Mutations in a minibinder against a possible adhesin/hemolysin from Eubacteriales

Target sequence: MFESALGYNKSNADVLMKQIYDKLSKSGAIVGKLDQYGQRYTVDMLIEGVNGKVATVRTGWILKTGSNIPELTTIYVK

Starting binder sequence: GLPFNLKMAELILKAAYEALKEYADKDDFTEEGYKQYLLTKYPNDFSEKEAKKYAKSFEIFKEIFEQ

The two are predicted to dock like this:
């Protein structure tokens, strides 16, 4: 998905990840589902591909019940 | 609920990716190996309990970069 949408793969993933690092803490977290496992959040970012395309990349997170430590659950192109 | 710490999430993602990048070409690329890598490379940043938690994200990162 990252390769077809934005041209990222293992050989150039640093370019993708630097954009994500630069944007993650500046983005808004959206509150998601709360259940017995914890409170979920998503953080969406506009990411520019090496192919000139732009897409929204979603990172998914959970704060497990009683914890303030984020755990990554998913990352994908919307 | 507890507040979502975006700065901590950013650090976690960076640490996980740097470990993945350095570790990803190994034939025995495994969750346990990644846990030990985090404890060895970042000994002051992760307890064993935390490293075990973050090692569970291994398969998510593996899928991104093993197309």
């Amino acid at each position: 998905m990252f390769e077809s949408a934005l041209g990222y793969n293992k050989s150039n993933a640093d370019v993708l990840m630097k954009q994500i690092y630069d944007k993650l803490s500046k983005s808004g977290a959206i509150v998601g589902k709360l259940d017995q496992y914890g409170q979920r959040y998503t953080v969406d970012m506009l990411i520019e591909g090496v192919n000139g395309k732009v897409a929204t990349v979603r990172t998914g997170w959970i704060l497990k019940t009683g914890s303030n430590i984020p755990e990554l659950t998913t990352i994908y192109v919307k | 609920g507890l507040p979502f710490n975006l700065k901590m999430a950013e650090l976690i993602l960076k640490a996980a990716y740097e470990a993945l990048k350095e570790y990803a070409d190994k034939d025995d690329f495994t969750e346990e190996g990644y846990k030990q890598y985090l404890l060895t490379k970042y000994p002051n940043d992760f307890s064993e309990k935390e490293a075990k938690k973050y090692a569970k994200s291994f398969e998510i990162f593996k899928e991104i970069f093993e197309q």

All structures and binding outcomes here came from computation, not from experiment.

1. For F4M+I60T, predicted binding went down, and the starting design remained the running best. Binder Phe4, in a loop, had nestled among target Ala29, Tyr41, Trp61, Leu63 and Pro70, while Ile60 on helix 3 had touched target Thr73. The variant could not be placed reliably. Methionine probably filled that hydrophobic site less well than a flat ring, though I60T may have contributed.

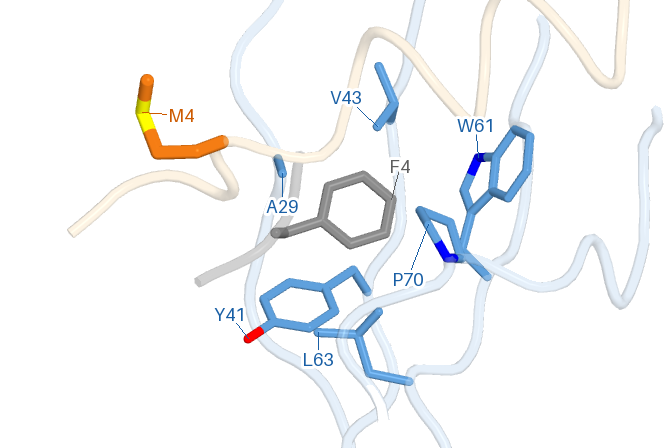
F4M laid onto the earlier pose, with the old side chain gray, the new one orange, and target residues including Tyr41, Trp61 and Pro70 blue. These views use one predicted model apiece and draw its polar contacts as dashes; only those that persist from model to model count as bonds in the text.

2. With K53A+S57Q, the binder's predicted hold tightened, making this the running best. On helix 3, Ser57 had hydrogen-bonded to the backbone of target Leu72, whereas the longer Gln57 lay against target Glu71. Position 53 only grazed the target before and after. Binder Tyr54 gained contact with target Pro70 as binder Ile12 lost it, but neither mutation could be credited alone.

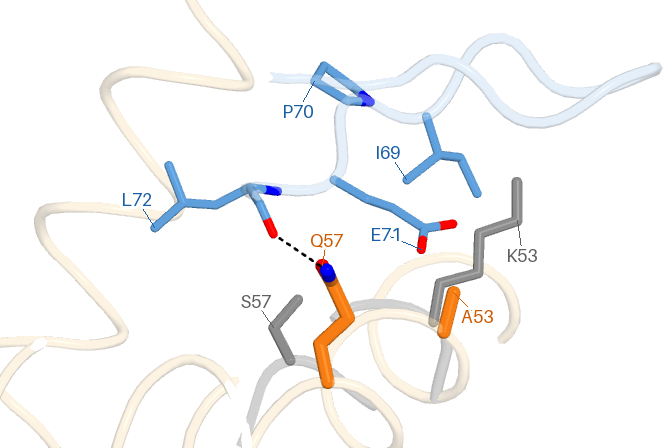
S57Q+K53A near target Ile69, Glu71 and Leu72, with the old binder laid onto the new pose.

3. Next came E10A, which left modelled binding essentially unaffected. Glu10 on helix 1 had rested against target Tyr21, Leu24 and Ser25, hydrogen-bonding to the serine's side chain and backbone. Alanine reached only Leu24. Those bonds perhaps did little more than repay the cost of stripping water from a carboxylate. The mutation was not kept.

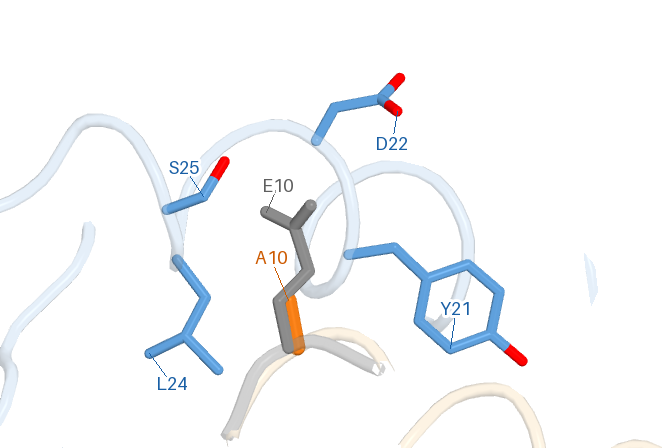
E10A beside target Tyr21, Leu24 and Ser25.

4. For E10A+I64F, predicted binding showed no clear movement, and the running best stood. Binder Ala10 again touched only target Leu24. On helix 3, Phe64 kept isoleucine's contact with target Ile75 and traded target Leu72 for Phe2, apparently an even exchange of hydrophobic partners.

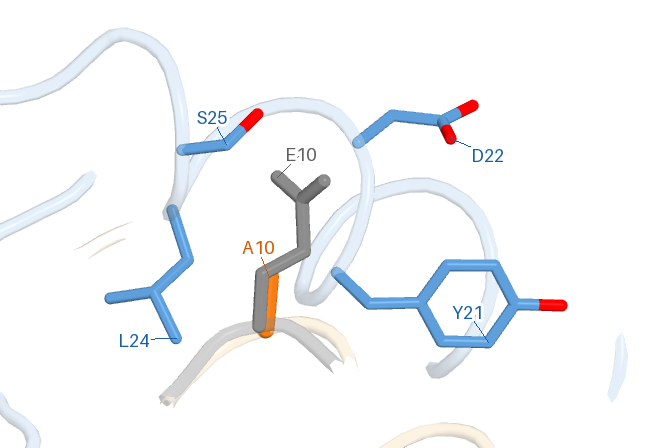
The E10A mutation of this pair, with target Tyr21, Asp22, Leu24 and Ser25.

5. With E10D+L13A+F61K, the computed hold loosened sharply, and no dependable pose emerged. Leu13 on helix 1 had covered target Trp61 and Leu72, and Phe61 on helix 3 had met the same leucine. Trimming one and charging the other plausibly spoiled a shared hydrophobic patch, although the shorter acid at binder position 10 could also have mattered.

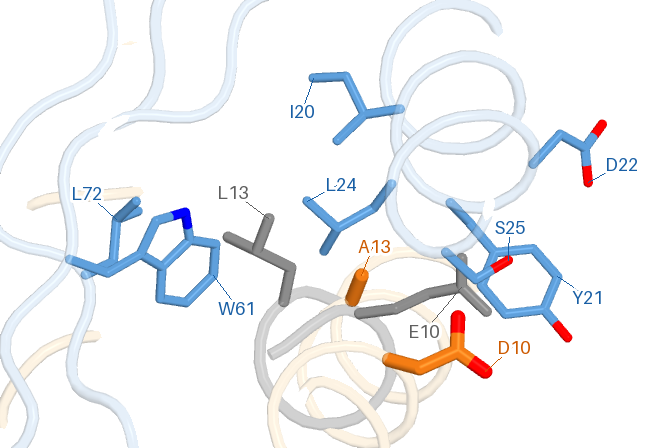
E10D+L13A among target Tyr21, Ser25, Trp61 and Leu72.

6. When P3Y+E10A was examined, predicted binding was greatly diminished, leaving no trustworthy placement. Binder Pro3, in the opening loop, had made no lasting target contact, and E10A alone had been neutral, so the contacts did not explain this result.

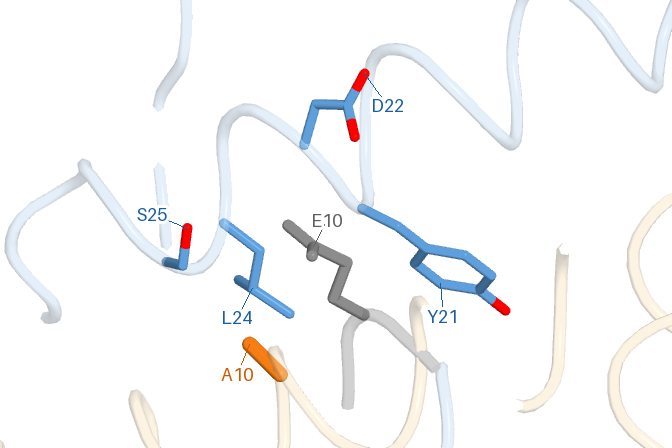
The E10A site facing target Tyr21, Leu24 and Ser25.

7. For I64F alone, expected binding stayed about level, and the mutation was not retained. Binder Phe64 preserved the contacts with target Leu72 and Ile75 and added Thr73 and Thr74 between them. Covering more of this strand brought no evident benefit.

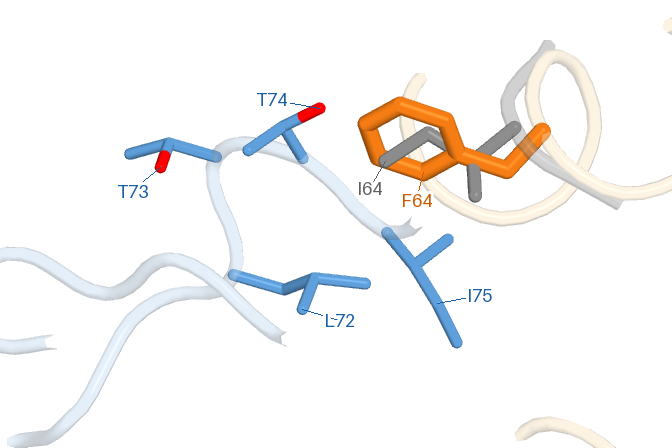
I64F along target Leu72, Thr73, Thr74 and Ile75.

8. With M8K+I12V, the modelled grip loosened. On helix 1, Met8 had leaned on target Pro70 and Ile12 on target Trp61. Neither replacement held a steady contact, the binder shifted, and its Glu10 lost the hydrogen bond to the backbone of target Ser25. Valine may have been too short to reach the tryptophan, though its effect was not isolated.

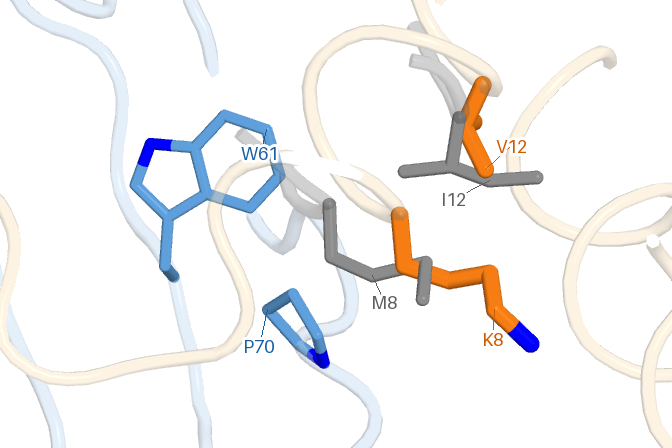
M8K+I12V near target Trp61 and Pro70.

9. The next variant, M8I+L13V+A53L, diminished predicted binding. Binder Ile8 still met target Pro70, and binder Leu53 reached target Glu71. Binder Val13 kept target Trp61 but exchanged Leu72 for Ile20 and Tyr21. Meanwhile, binder Leu6 and Ala9 lost target Val43 and Pro70, respectively. The new beta-branched residues, which suit helices less well, may have altered how helix 1 sat.

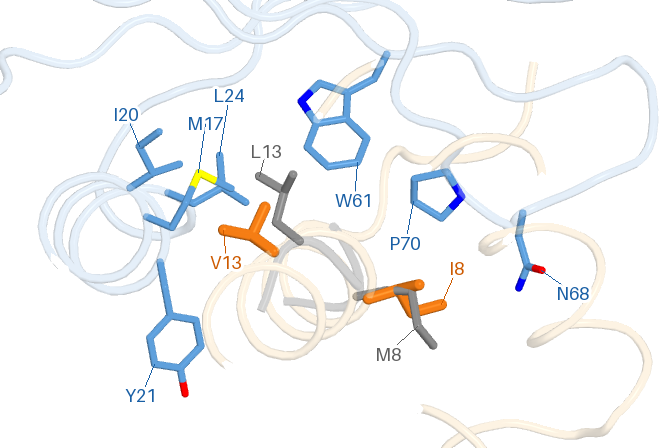
L13V+M8I with target Ile20, Tyr21, Trp61 and Pro70.

10. For F58L, predicted binding moved upward, and the variant became the running best. Neither side chain at this helix 3 position made a persistent target contact, so the interface offered no explanation. Leucine may have fitted better within the binder itself.

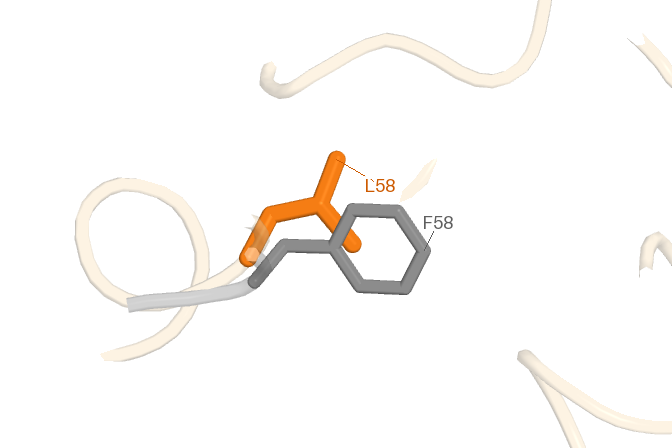
F58L, with no target residue close enough to be drawn.

11. With M8K+T30N+I64F, the expected hold weakened. Binder Lys8 still touched target Pro70, loop position 30 stayed off the interface, and Phe64 kept target Ile75 but not Leu72. Binder Ala9 and Ile12 lost target Pro70 and Trp61, respectively. That suggested poorer seating of helix 1, without revealing which mutation was responsible.

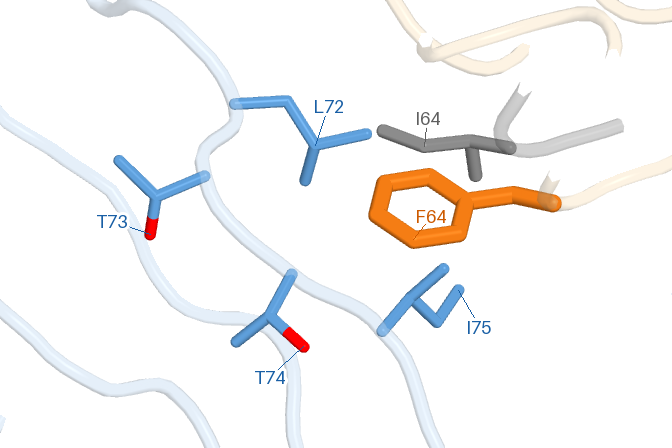
The I64F mutation beside target residues Leu72 through Ile75.

12. When K7N+K14F was tried, computed binding was much diminished, with no convincing pose. On helix 1, Lys7 had only brushed target Ser25, while Lys14 had lain against target Tyr21. Lysine can rest its flexible carbon chain on a ring while keeping its charge in water. A rigid phenyl group may have fitted poorly there, or asparagine may have weakened the helix.

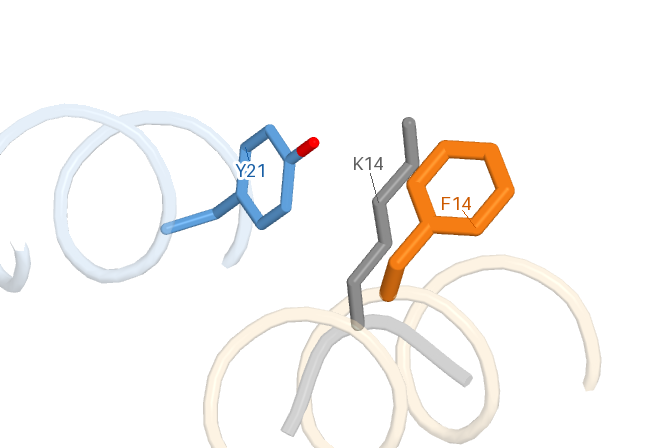
K14F next to target Tyr21.

13. For L2W+K49I, the predicted direction was downward. Binder Leu2 had touched target Asn68, whereas tryptophan met target Leu24 and Val43 and hydrogen-bonded to the Ser27 backbone. Position 49 on helix 3 lost its glancing contact with target Ile69. The pose shifted, and binder Phe4, Leu6 and Ala9 each lost a partner, so the bulky indole may have made its contacts at their expense.

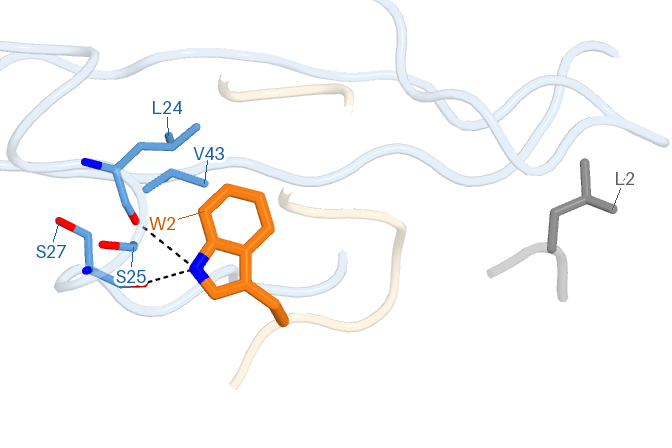
L2W near target Leu24, Ser27 and Val43, with the old binder laid onto the new pose.

14. With P3Y+Y34F+I64F, the modelled hold tightened, and all three mutations entered the running best. Binder Tyr3 only skimmed target Leu63 and Asn68, position 34 on helix 2 stayed off the interface, and Phe64 exchanged target Leu72 for Phe2 while keeping Ile75. These contacts did not clearly explain the gain. I64F had been neutral alone and P3Y had appeared in a much poorer variant, so Y34F or the surrounding sequence may have mattered.

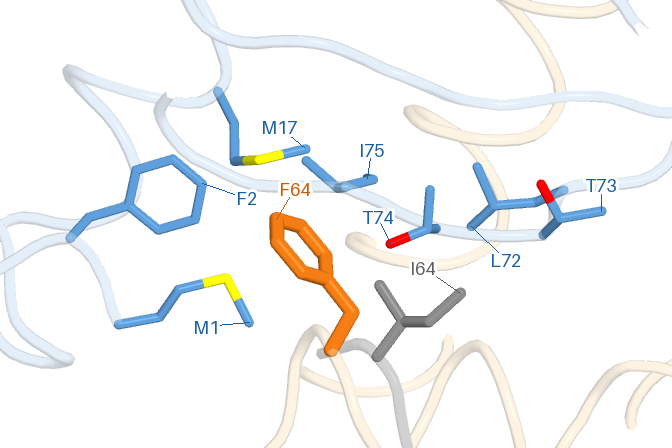
I64F with target Phe2, Leu72 and Ile75.

15. Next was L6Y+I12M, which greatly reduced predicted binding and left the pose uncertain. On helix 1, Leu6 had fitted against target Ser25 and Val43, and Ile12 against target Trp61. Tyrosine was possibly too large for the first site, and flexible methionine may have supported the tryptophan less well.

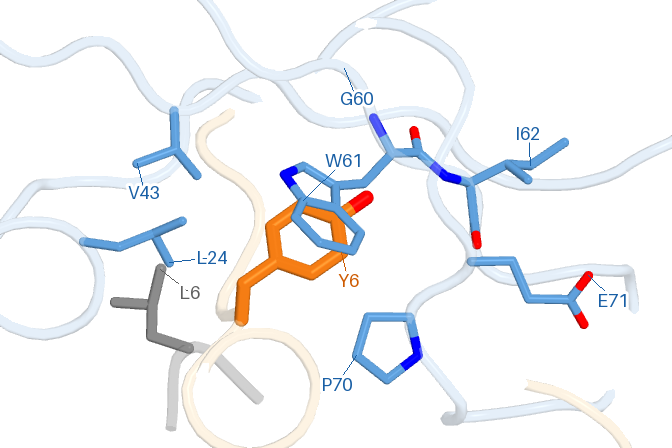
L6Y laid onto the earlier pose, among target Leu24, Val43, Trp61 and Pro70.

16. For M8W+F64K, computed binding fell steeply, and the binder found no reliable position. Its Met8 had contacted target Pro70, and its Phe64 target Phe2 and Ile75. A charge beside those hydrophobic residues could have been costly, as could a large indole crowding the proline.

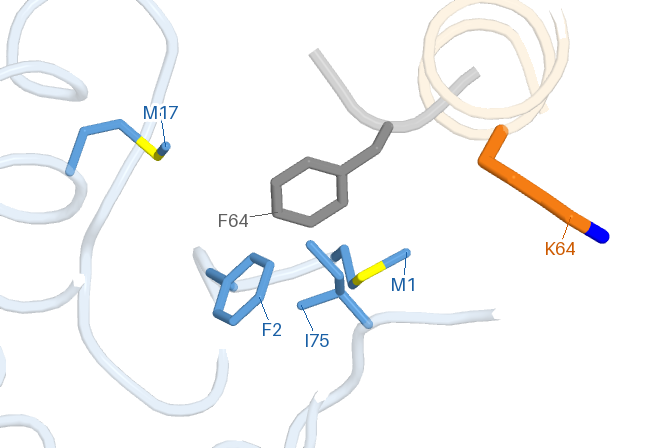
F64K laid onto the earlier pose, near target Phe2, Met17 and Ile75.

17. With M8K+Y17V, the predicted hold tightened, giving a new running best. Binder Lys8 maintained the contact with target Pro70. On helix 1, Tyr17 had touched target Ala13, Asp14 and Met17 and hydrogen-bonded to Asp14, whereas valine sat against target Met17 and Tyr21. Binder Leu13 lost target Leu72. Since M8K had appeared in two poorer variants, compact hydrophobic packing by valine was a plausible explanation, but neither mutation was tested alone.

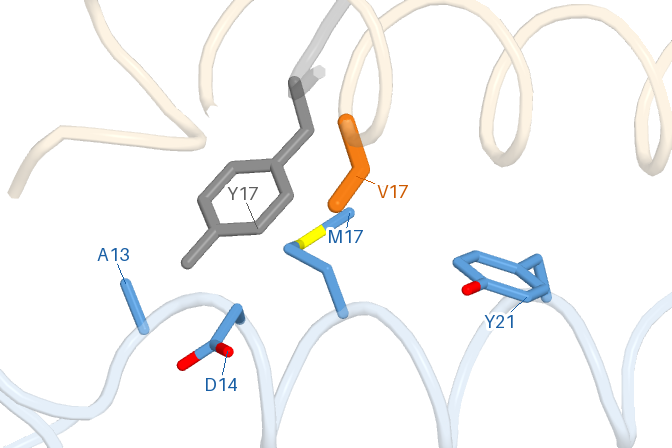
Y17V beside target Ala13, Asp14, Met17 and Tyr21.

This last variant was the best overall, carrying P3Y+M8K+Y17V+Y34F+K53A+S57Q+F58L+I64F. It was predicted to bind far better than the starting design, with a confidently modelled interface.

Final binder sequence: GLYFNLKKAELILKAAVEALKEYADKDDFTEEGFKQYLLTKYPNDFSEKEAKAYAKQLEIFKEFFEQ

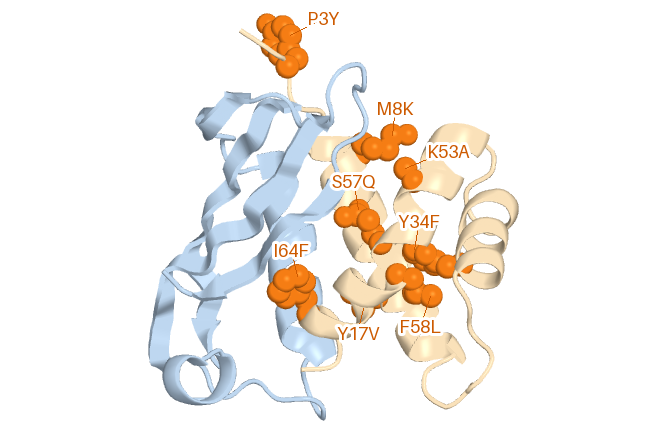
The final complex, with the target pale blue, the binder pale orange and side chains that differ from the start as orange spheres.

The predictions favored a hydrophobic center around target Trp61 and Pro70, built from an aromatic ring at binder position 4, a small Ala9 and aliphatic Ile12 and Leu13, with Leu6 against target Val43 nearby. Further along helix 1, the preferred design set Lys14 and a compact Val17 against target Tyr21, and Lys21 in a salt bridge with target Asp14. The hydrogen bonds of binder Glu10 appeared dispensable, and position 8 could accommodate methionine or lysine in the right context.

On helix 3, the favored arrangement had Tyr54 and Gln57 hydrogen-bonding to the backbone of target Pro70 and Leu72, respectively, with Phe61 and a hydrophobic residue at position 64 covering the target strand from Leu72 to Ile75. Leucine was preferred to phenylalanine at binder position 58, off the interface. The predictions disfavored variants that shrank binder residues 4, 12 or 13, put lysine at 61 or 64, or introduced bulky aromatics at 2, 6, 8 or 14, although each of those warnings came from mutations made in combination.